# Variants of a minibinder against a Natronococcus DUF7344 domain-containing protein

Target, a DUF7344 domain-containing protein from Natronococcus: MAPNHDVSDAVDGLHDVCSHRTRRRLLRVLRTRSETTLEDVAAELAEGGDDTQARERARIEVALYHCHLPKMADRDVIEYDSESGRIRTTEATRVAWRLLQAREEAIRSNRDDDR

Starting binder: SNAEDSAAEAALAVLVERFGYDAVLRATLSFSADRRRRPPVVRARALVEGYSAVVTVKIEGRTMTIRIYSEPAPQ

A model of the two together, with the target as the first chain:
Amino acid sequence: MAPNHDVSDAVDGLHDVCSHRTRRRLLRVLRTRSETTLEDVAAELAEGGDDTQARERARIEVALYHCHLPKMADRDVIEYDSESGRIRTTEATRVAWRLLQAREEAIRSNRDDDR
Amino acid sequence: SNAEDSAAEAALAVLVERFGYDAVLRATLSFSADRRRRPPVVRARALVEGYSAVVTVKIEGRTMTIRIYSEPAPQ
Repeated sequence: MAPNHDVSDAVDGLHDVCSHRTRRRLLRVLRTRSETTLEDVAAELAEGGDDTQARERARIEVALYHCHLPKMADRDVIEYDSESGRIRTTEATRVAWRLLQAREEAIRSNRDDDR
Repeated sequence: SNAEDSAAEAALAVLVERFGYDAVLRATLSFSADRRRRPPVVRARALVEGYSAVVTVKIEGRTMTIRIYSEPAPQ
């Protein structure tokens, strides 16, 4: 493989991490704190009335546990302990935040141009 | 990809409906994607509450077709 392949795979991985709304919302939570838990994130991201919130929280917890947190940890974007539910930032989180900011700016510019 | 992630979430939702939240959270789960198939397919394979379950999600544009098969796991 060419030397640039490893760098390109890492960049592709960060784009993939930022491509899903739930992972973007988690990255935003991590901007305000370097450590949290799966349960706290699920509670924060769940919205709606009392009955709807409980079901939404459970759905988010399952998706975080089995899908999103493992993917982010595999890319070193977070440290994740599946037994305790602890989530911590890494050096790569900082790069993911820059990518997220660039994505948000591009979206904002497109809306302004269309309107 | 966002479509594959949405398919994985849909598969998890089906497993939760069948086995319940606590069981799926404790389950051993793996996902695989066959991007060369048309339509693309995502599978979730789970060991949950003594069952071996497979959820298959076919991705056709914005539509997903979902099937689940389960059987008692080998002892």

All structures and outcomes below were computed rather than measured, and may not reflect real binding.

## S1N

When S1N was put into the starting binder, predicted affinity for the target held about level. Ser1, in the binder's N-terminal loop, only grazed target Asp16, whereas Asn1 formed a hydrogen bond with it. A bond at a flexible chain end may be worth little because water competes for both partners. The starting sequence remained the working design.

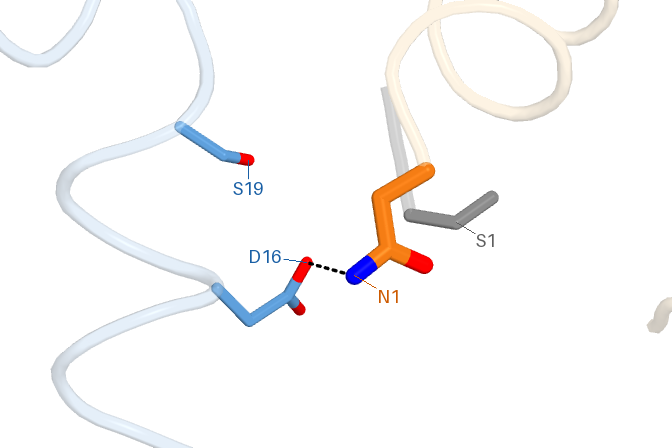
S1N beside target Asp16 and Ser19, with the old side chain in gray, the new one in orange and target residues in blue. Here and below, any dashes link polar atoms that lie close in one sampled model; the text follows the consensus of the predictions, so the two can differ.

## V24L

With V24L, the binder's modelled hold on the target loosened. Val24, in the binder's second helix, had made a backbone hydrogen bond to target His66. Leucine has the same backbone groups, so its longer side chain may have been the difficulty, but the variant could not be placed reliably enough to tell. Val24 was kept.

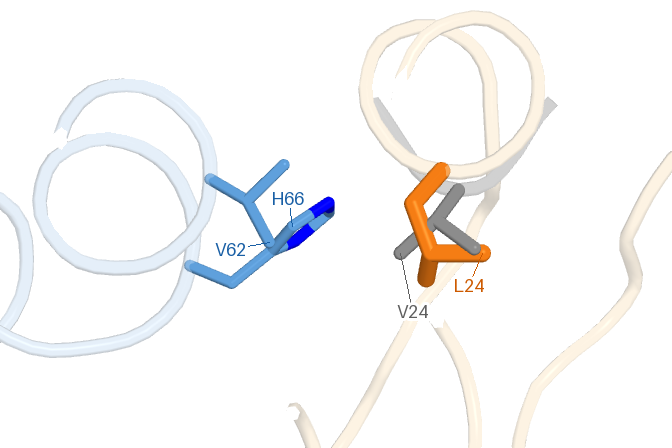
V24L with target Val62 and His66.

## D5K

Benchmarked against the working design, the D5K variant ranked lower for predicted binding. Asp5, in the binder's first helix, had rested on target His20 and formed salt bridges with target Arg23 and Lys71, although it lay near the like-charged Asp16. The variant had no dependable binding geometry and was set aside. Reversing the charge plausibly turned attraction to those basic residues into repulsion.

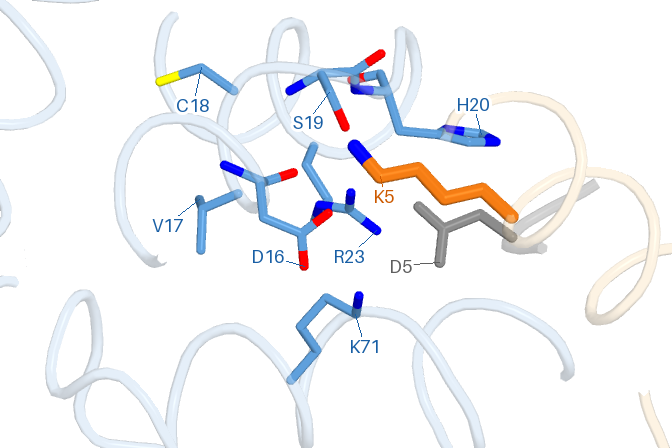
D5K laid onto the earlier design's pose, near target Asp16, His20, Arg23 and Lys71.

## D5W

Putting D5W into the binder lowered its expected affinity. Tryptophan cannot reproduce the salt bridges from binder Asp5 to target Arg23 and Lys71, and its bulky ring may have fitted poorly among these polar side chains. Its own contacts remained uncertain, and the swap was dropped.

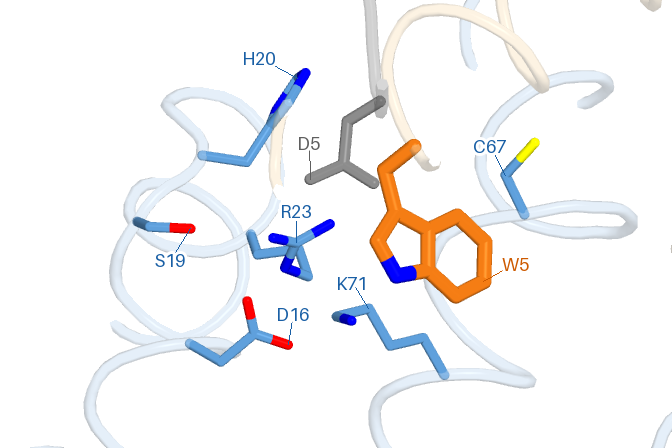
D5W among target Asp16, His20, Arg23 and Lys71.

## L12F

With L12F, the predicted hold on the target weakened. Leu12, in the binder's first helix, had lain against target Val62 and His66. The variant gave no trustworthy arrangement of the complex, but a larger, rigid ring may not have fitted the space that leucine occupied. Leu12 stayed.

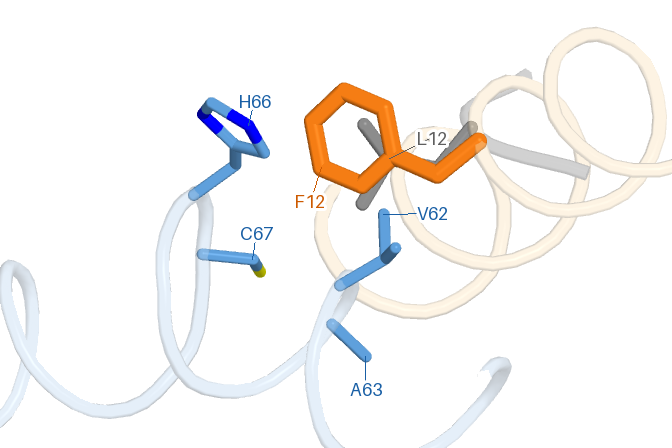
L12F with target Val62, Ala63, His66 and Cys67.

## A8Q

Compared with the working design, the A8Q variant ranked far higher for computed binding. Ala8, in the binder's first helix, had scarcely reached target Cys67, whereas Gln8 packed against it. The longer side chain probably filled space that a methyl group left open. A8Q was carried into the working design.

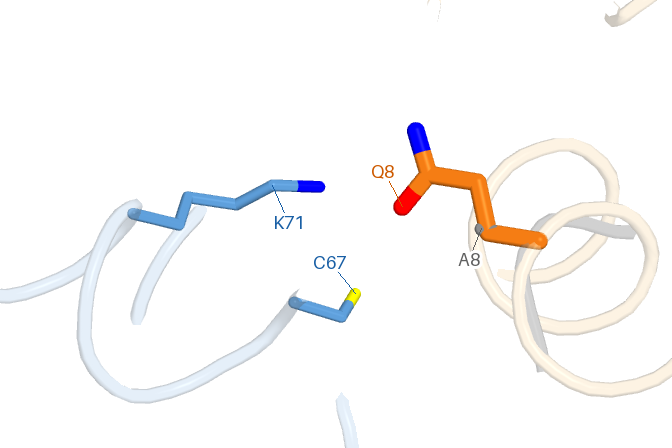
A8Q beside target Cys67 and Lys71.

## Y21R

When Y21R was added, predicted affinity rose. Tyr21, in the binder's second helix, had contacted target Ala58, Glu61 and Val62, with a hydrogen bond to Glu61. Arg21 still lay against Ala58 and Glu61 and formed salt bridges with target Glu39 and Glu61, suggesting that a long, positive side chain suited this acidic patch.

Elsewhere, binder Glu9 gained a hydrogen bond to target Thr22, while binder Ala13 and Val24 settled against target Arg59 and Val62, respectively. The working design became A8Q/Y21R.

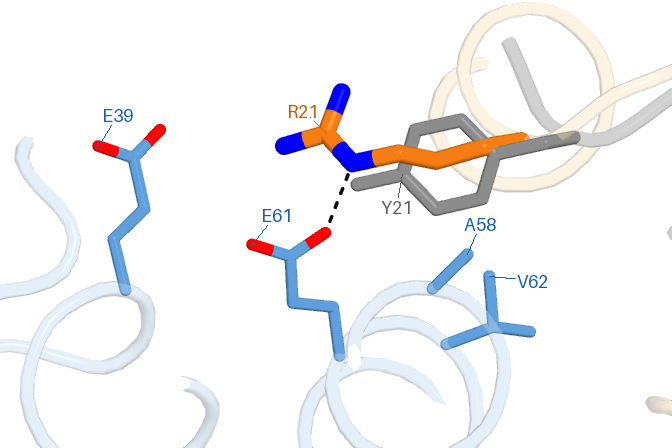
Y21R with target Glu39, Ala58, Glu61 and Val62.

## E9L

With E9L, the modelled hold was essentially unchanged. Glu9, in the binder's first helix, had hydrogen-bonded to target Thr22 and His68 and touched Ala63. Leu9 instead packed against target His20, Ala63, Cys67 and His68. Binder Gln8 exchanged its contact with target Cys67 for a hydrogen bond to Lys71, and binder Leu12 and Ala13 lost contact with target Ala63 and Arg59, respectively. Gains and losses apparently balanced, and Glu9 was retained.

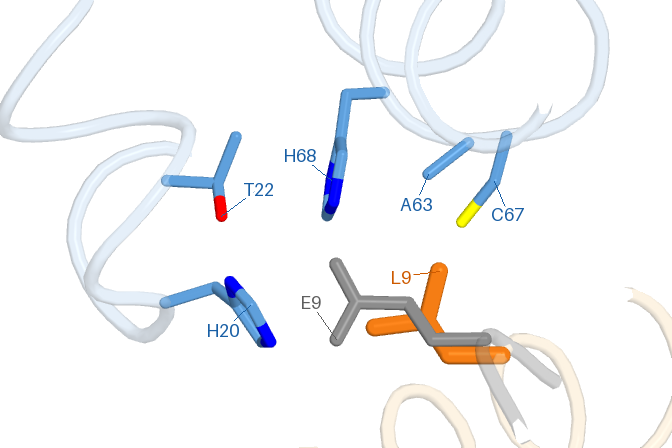
E9L among target His20, Thr22, Ala63, Cys67 and His68.

## L25H

Set against the working design, the L25H variant ranked lower for predicted binding. Leu25, in the binder's second helix, had spanned target Val62 and Tyr65, but His25 met only Tyr65. The salt bridge from binder Arg21 to target Glu39 also disappeared. A polar imidazole was probably a poorer match than leucine for this hydrophobic surface, and the swap was not kept.

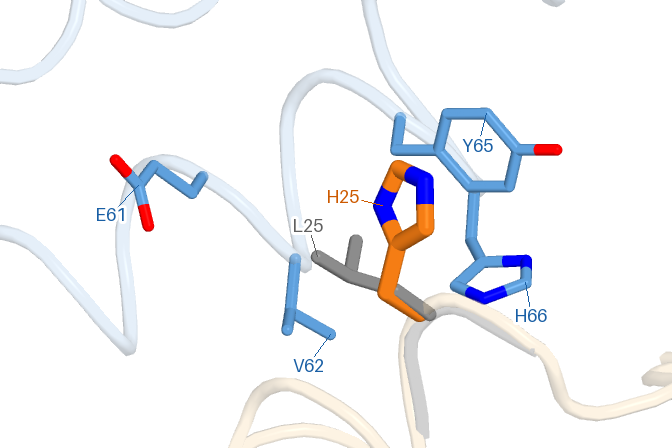
L25H with target Glu61, Val62, Tyr65 and His66.

## L25P

When L25P was introduced, expected affinity fell sharply. Whereas binder Leu25 had covered target Val62 and Tyr65, the proline variant could not be positioned with confidence. Proline lacks the amide hydrogen used in helical bonding and restricts the backbone, so it may have distorted the second helix as well as removing leucine's packing. Leu25 remained.

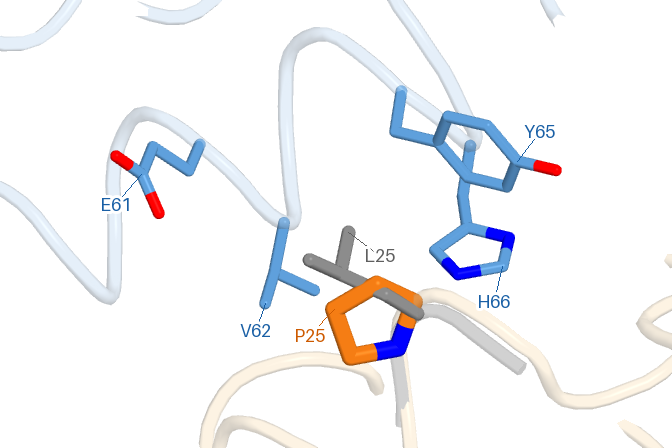
L25P near target Glu61, Val62, Tyr65 and His66.

## E9H

With E9H, the computed hold loosened greatly. Like Glu9, binder His9 hydrogen-bonded to target His68. It lost target Thr22 and Ala63, but bonded to His20 and lay against His20, Cys67 and His68. Binder Arg21 also lost its salt bridge to target Glu39. The rigid ring may have been hard to accommodate, although the contacts alone did not explain so large a drop. The variant was discarded.

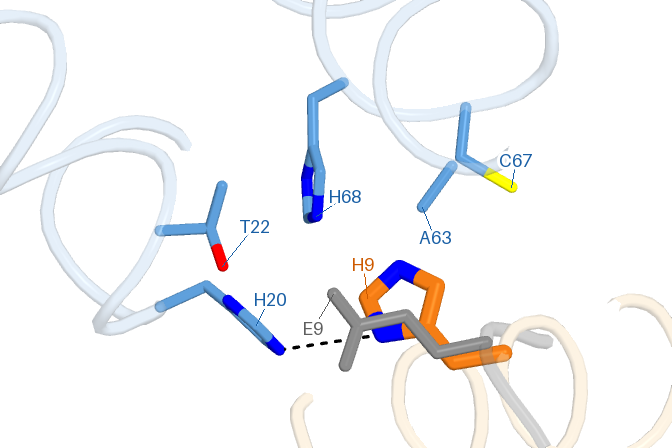
E9H with target His20, Thr22, Ala63, Cys67 and His68.

## A27H

Benchmarked against the working design, the A27H variant ranked far lower for modelled binding. Position 27, in the binder's first strand, only brushed target His66 with either side chain. Elsewhere, binder Glu9 switched a hydrogen bond from target Thr22 to His20, and binder Phe31 gained contact with target His66. Binder Ala13 parted from target Arg59, and binder Arg21 from target Glu39. The local contacts offered no explanation, though the larger residue may have shifted how the binder sat. Ala27 was kept.

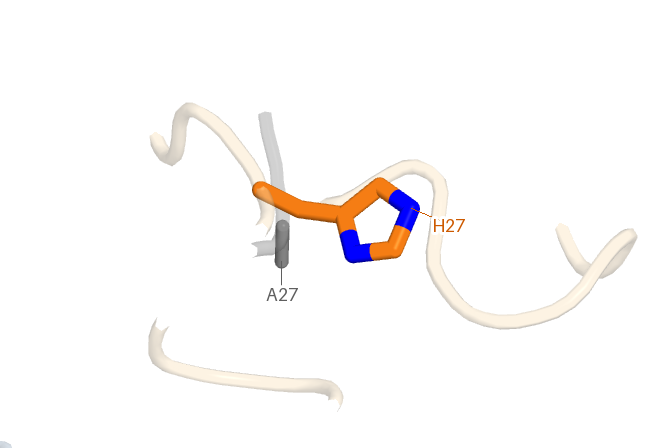
A27H, with no target residue close enough to be drawn.

## D5S

When D5S was put into the binder, predicted affinity increased. Binder Ser5 preserved the contact with target His20 and replaced aspartate's salt bridge to target Arg23 with a hydrogen bond. Its neighbor Ser6 gained a hydrogen bond to target His20. Taken with the lysine and tryptophan variants, this suggested that the site favored a small polar group and did not require a negative charge. The working design became D5S/A8Q/Y21R.

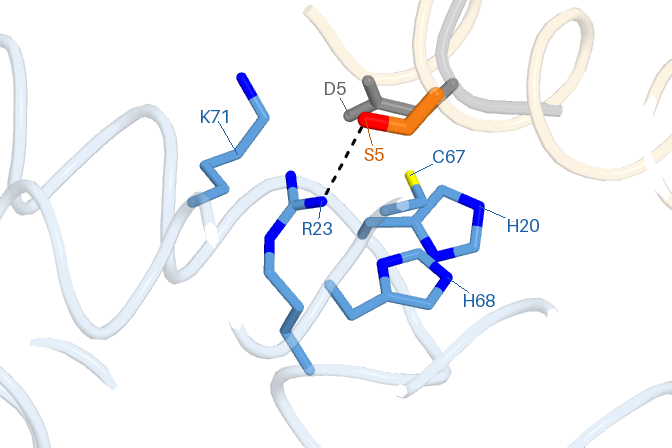
D5S beside target His20, Arg23 and Lys71.

## E9F

With E9F, the expected hold on the target weakened markedly. Binder Phe9 contacted target His20, Ala63, Cys67 and His68 but gave up glutamate's hydrogen bonds to Thr22 and His68. Binder Ser5 lost its contacts with target His20 and Arg23, and binder Ser6 its bond to His20. As with histidine, a ring seemed to fit poorly here, perhaps displacing the start of the helix. Glu9 stayed.

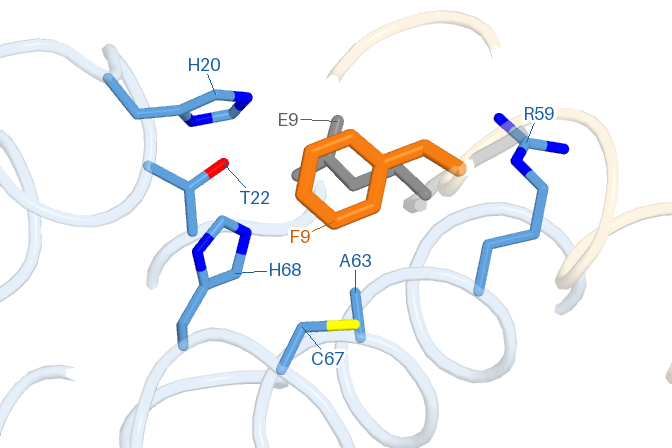
E9F among target His20, Thr22, Ala63, Cys67 and His68.

## R21E

Relative to the working design, the R21E variant ranked lower for predicted binding. In that design, binder Arg21 rested on target Ala58 and paired with Glu61, though no longer with Glu39. Glu21 kept only the Ala58 contact, and binder Val24 lost its packing against target Val62. An acid facing an acidic patch probably replaced attraction with repulsion. Arg21 was retained.

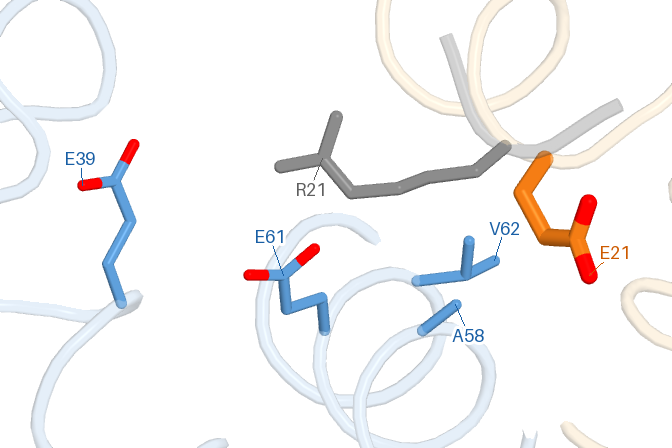
R21E with target Glu39, Ala58, Glu61 and Val62.

## L12N

Introducing L12N reduced the computed affinity. Binder Leu12 had reached both target Val62 and His66, whereas Asn12 reached only Val62. Asparagine is branched like leucine, but its amide is costly to bury without a hydrogen-bond partner. Together with L12F, this pointed to a need for a medium-sized aliphatic side chain. The swap was dropped.

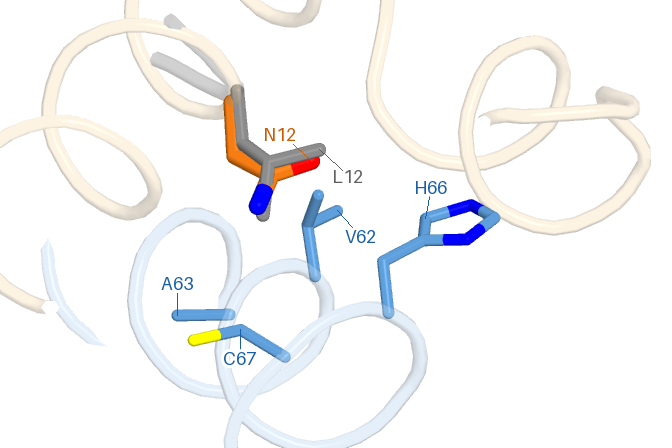
L12N near target Val62, Ala63, His66 and Cys67.

## E9I

With E9I, the predicted hold stayed about the same. Binder Ile9 packed against target His20, Ala63 and His68 without glutamate's hydrogen bonds, and binder Ser6 lost its bond to target His20. As with leucine, aliphatic packing appeared to compensate for polar contacts without surpassing them. The working design kept Glu9.

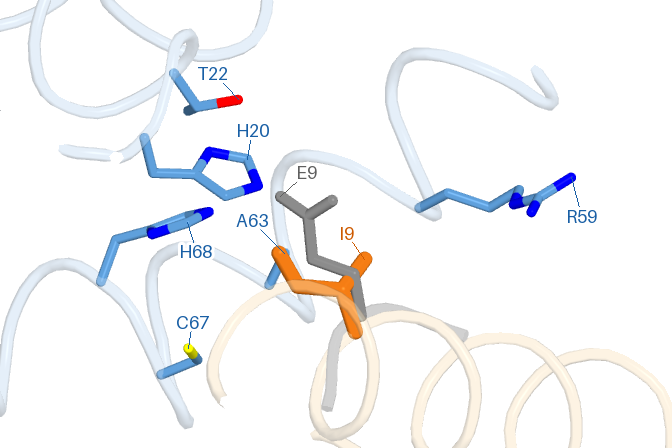
E9I with target His20, Thr22, Ala63 and His68.

## Q8I

Benchmarked against the working design, the Q8I variant ranked about equally for modelled binding. Binder Ile8 lay against target Cys67, as Gln8 had. The advantage over alanine therefore probably came from reaching this residue, with little dependence on glutamine's amide. Gln8 was left in place.

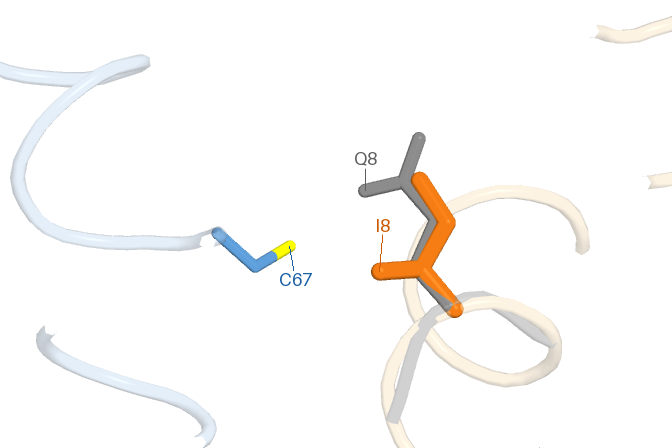
Q8I beside target Cys67.

## D5S/A8Q/Y21R

The best design overall carried D5S/A8Q/Y21R. It ranked far above the starting binder for predicted binding, and its interface was modelled with confidence.

Final binder: SNAESSAQEAALAVLVERFGRDAVLRATLSFSADRRRRPPVVRARALVEGYSAVVTVKIEGRTMTIRIYSEPAPQ

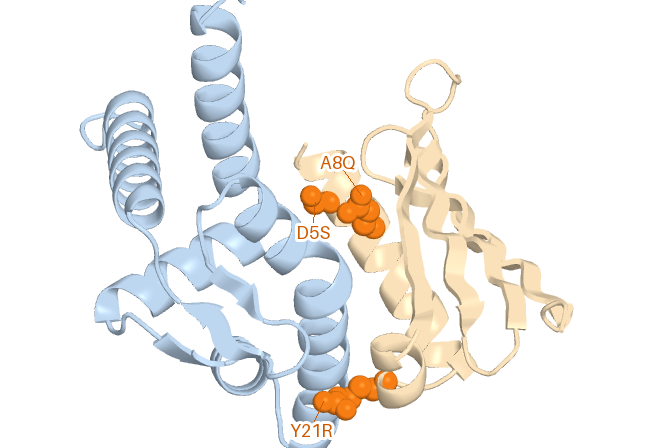
The whole final complex, with the target in pale blue, the binder in pale orange and side chains that differ from the start as orange spheres.

The predictions favored a binder that covered target Val62, Tyr65, His66 and Cys67 with closely fitting, mostly hydrophobic side chains. Binder Leu12, Val24 and Leu25 each outranked the replacements tried, and binder position 8 needed enough bulk to reach Cys67, which glutamine and isoleucine both supplied. Binder Val16, Leu29 and Phe31 also lay on this surface but were not varied.

Around this core, the predictions preferred a small polar residue at binder position 5, facing target His20 and Arg23, and a positive arginine at binder position 21, facing target Glu61. Binder position 9 accepted either a glutamate bonded to target Thr22 and His68 or an aliphatic leucine or isoleucine. In the binder, the predictions disfavored aromatic rings at 5, 9, 12, 25 and 27, lysine at 5, a negative charge at 21, polar replacements for Leu12 or Leu25, the longer leucine at 24, and proline at 25 in the second helix.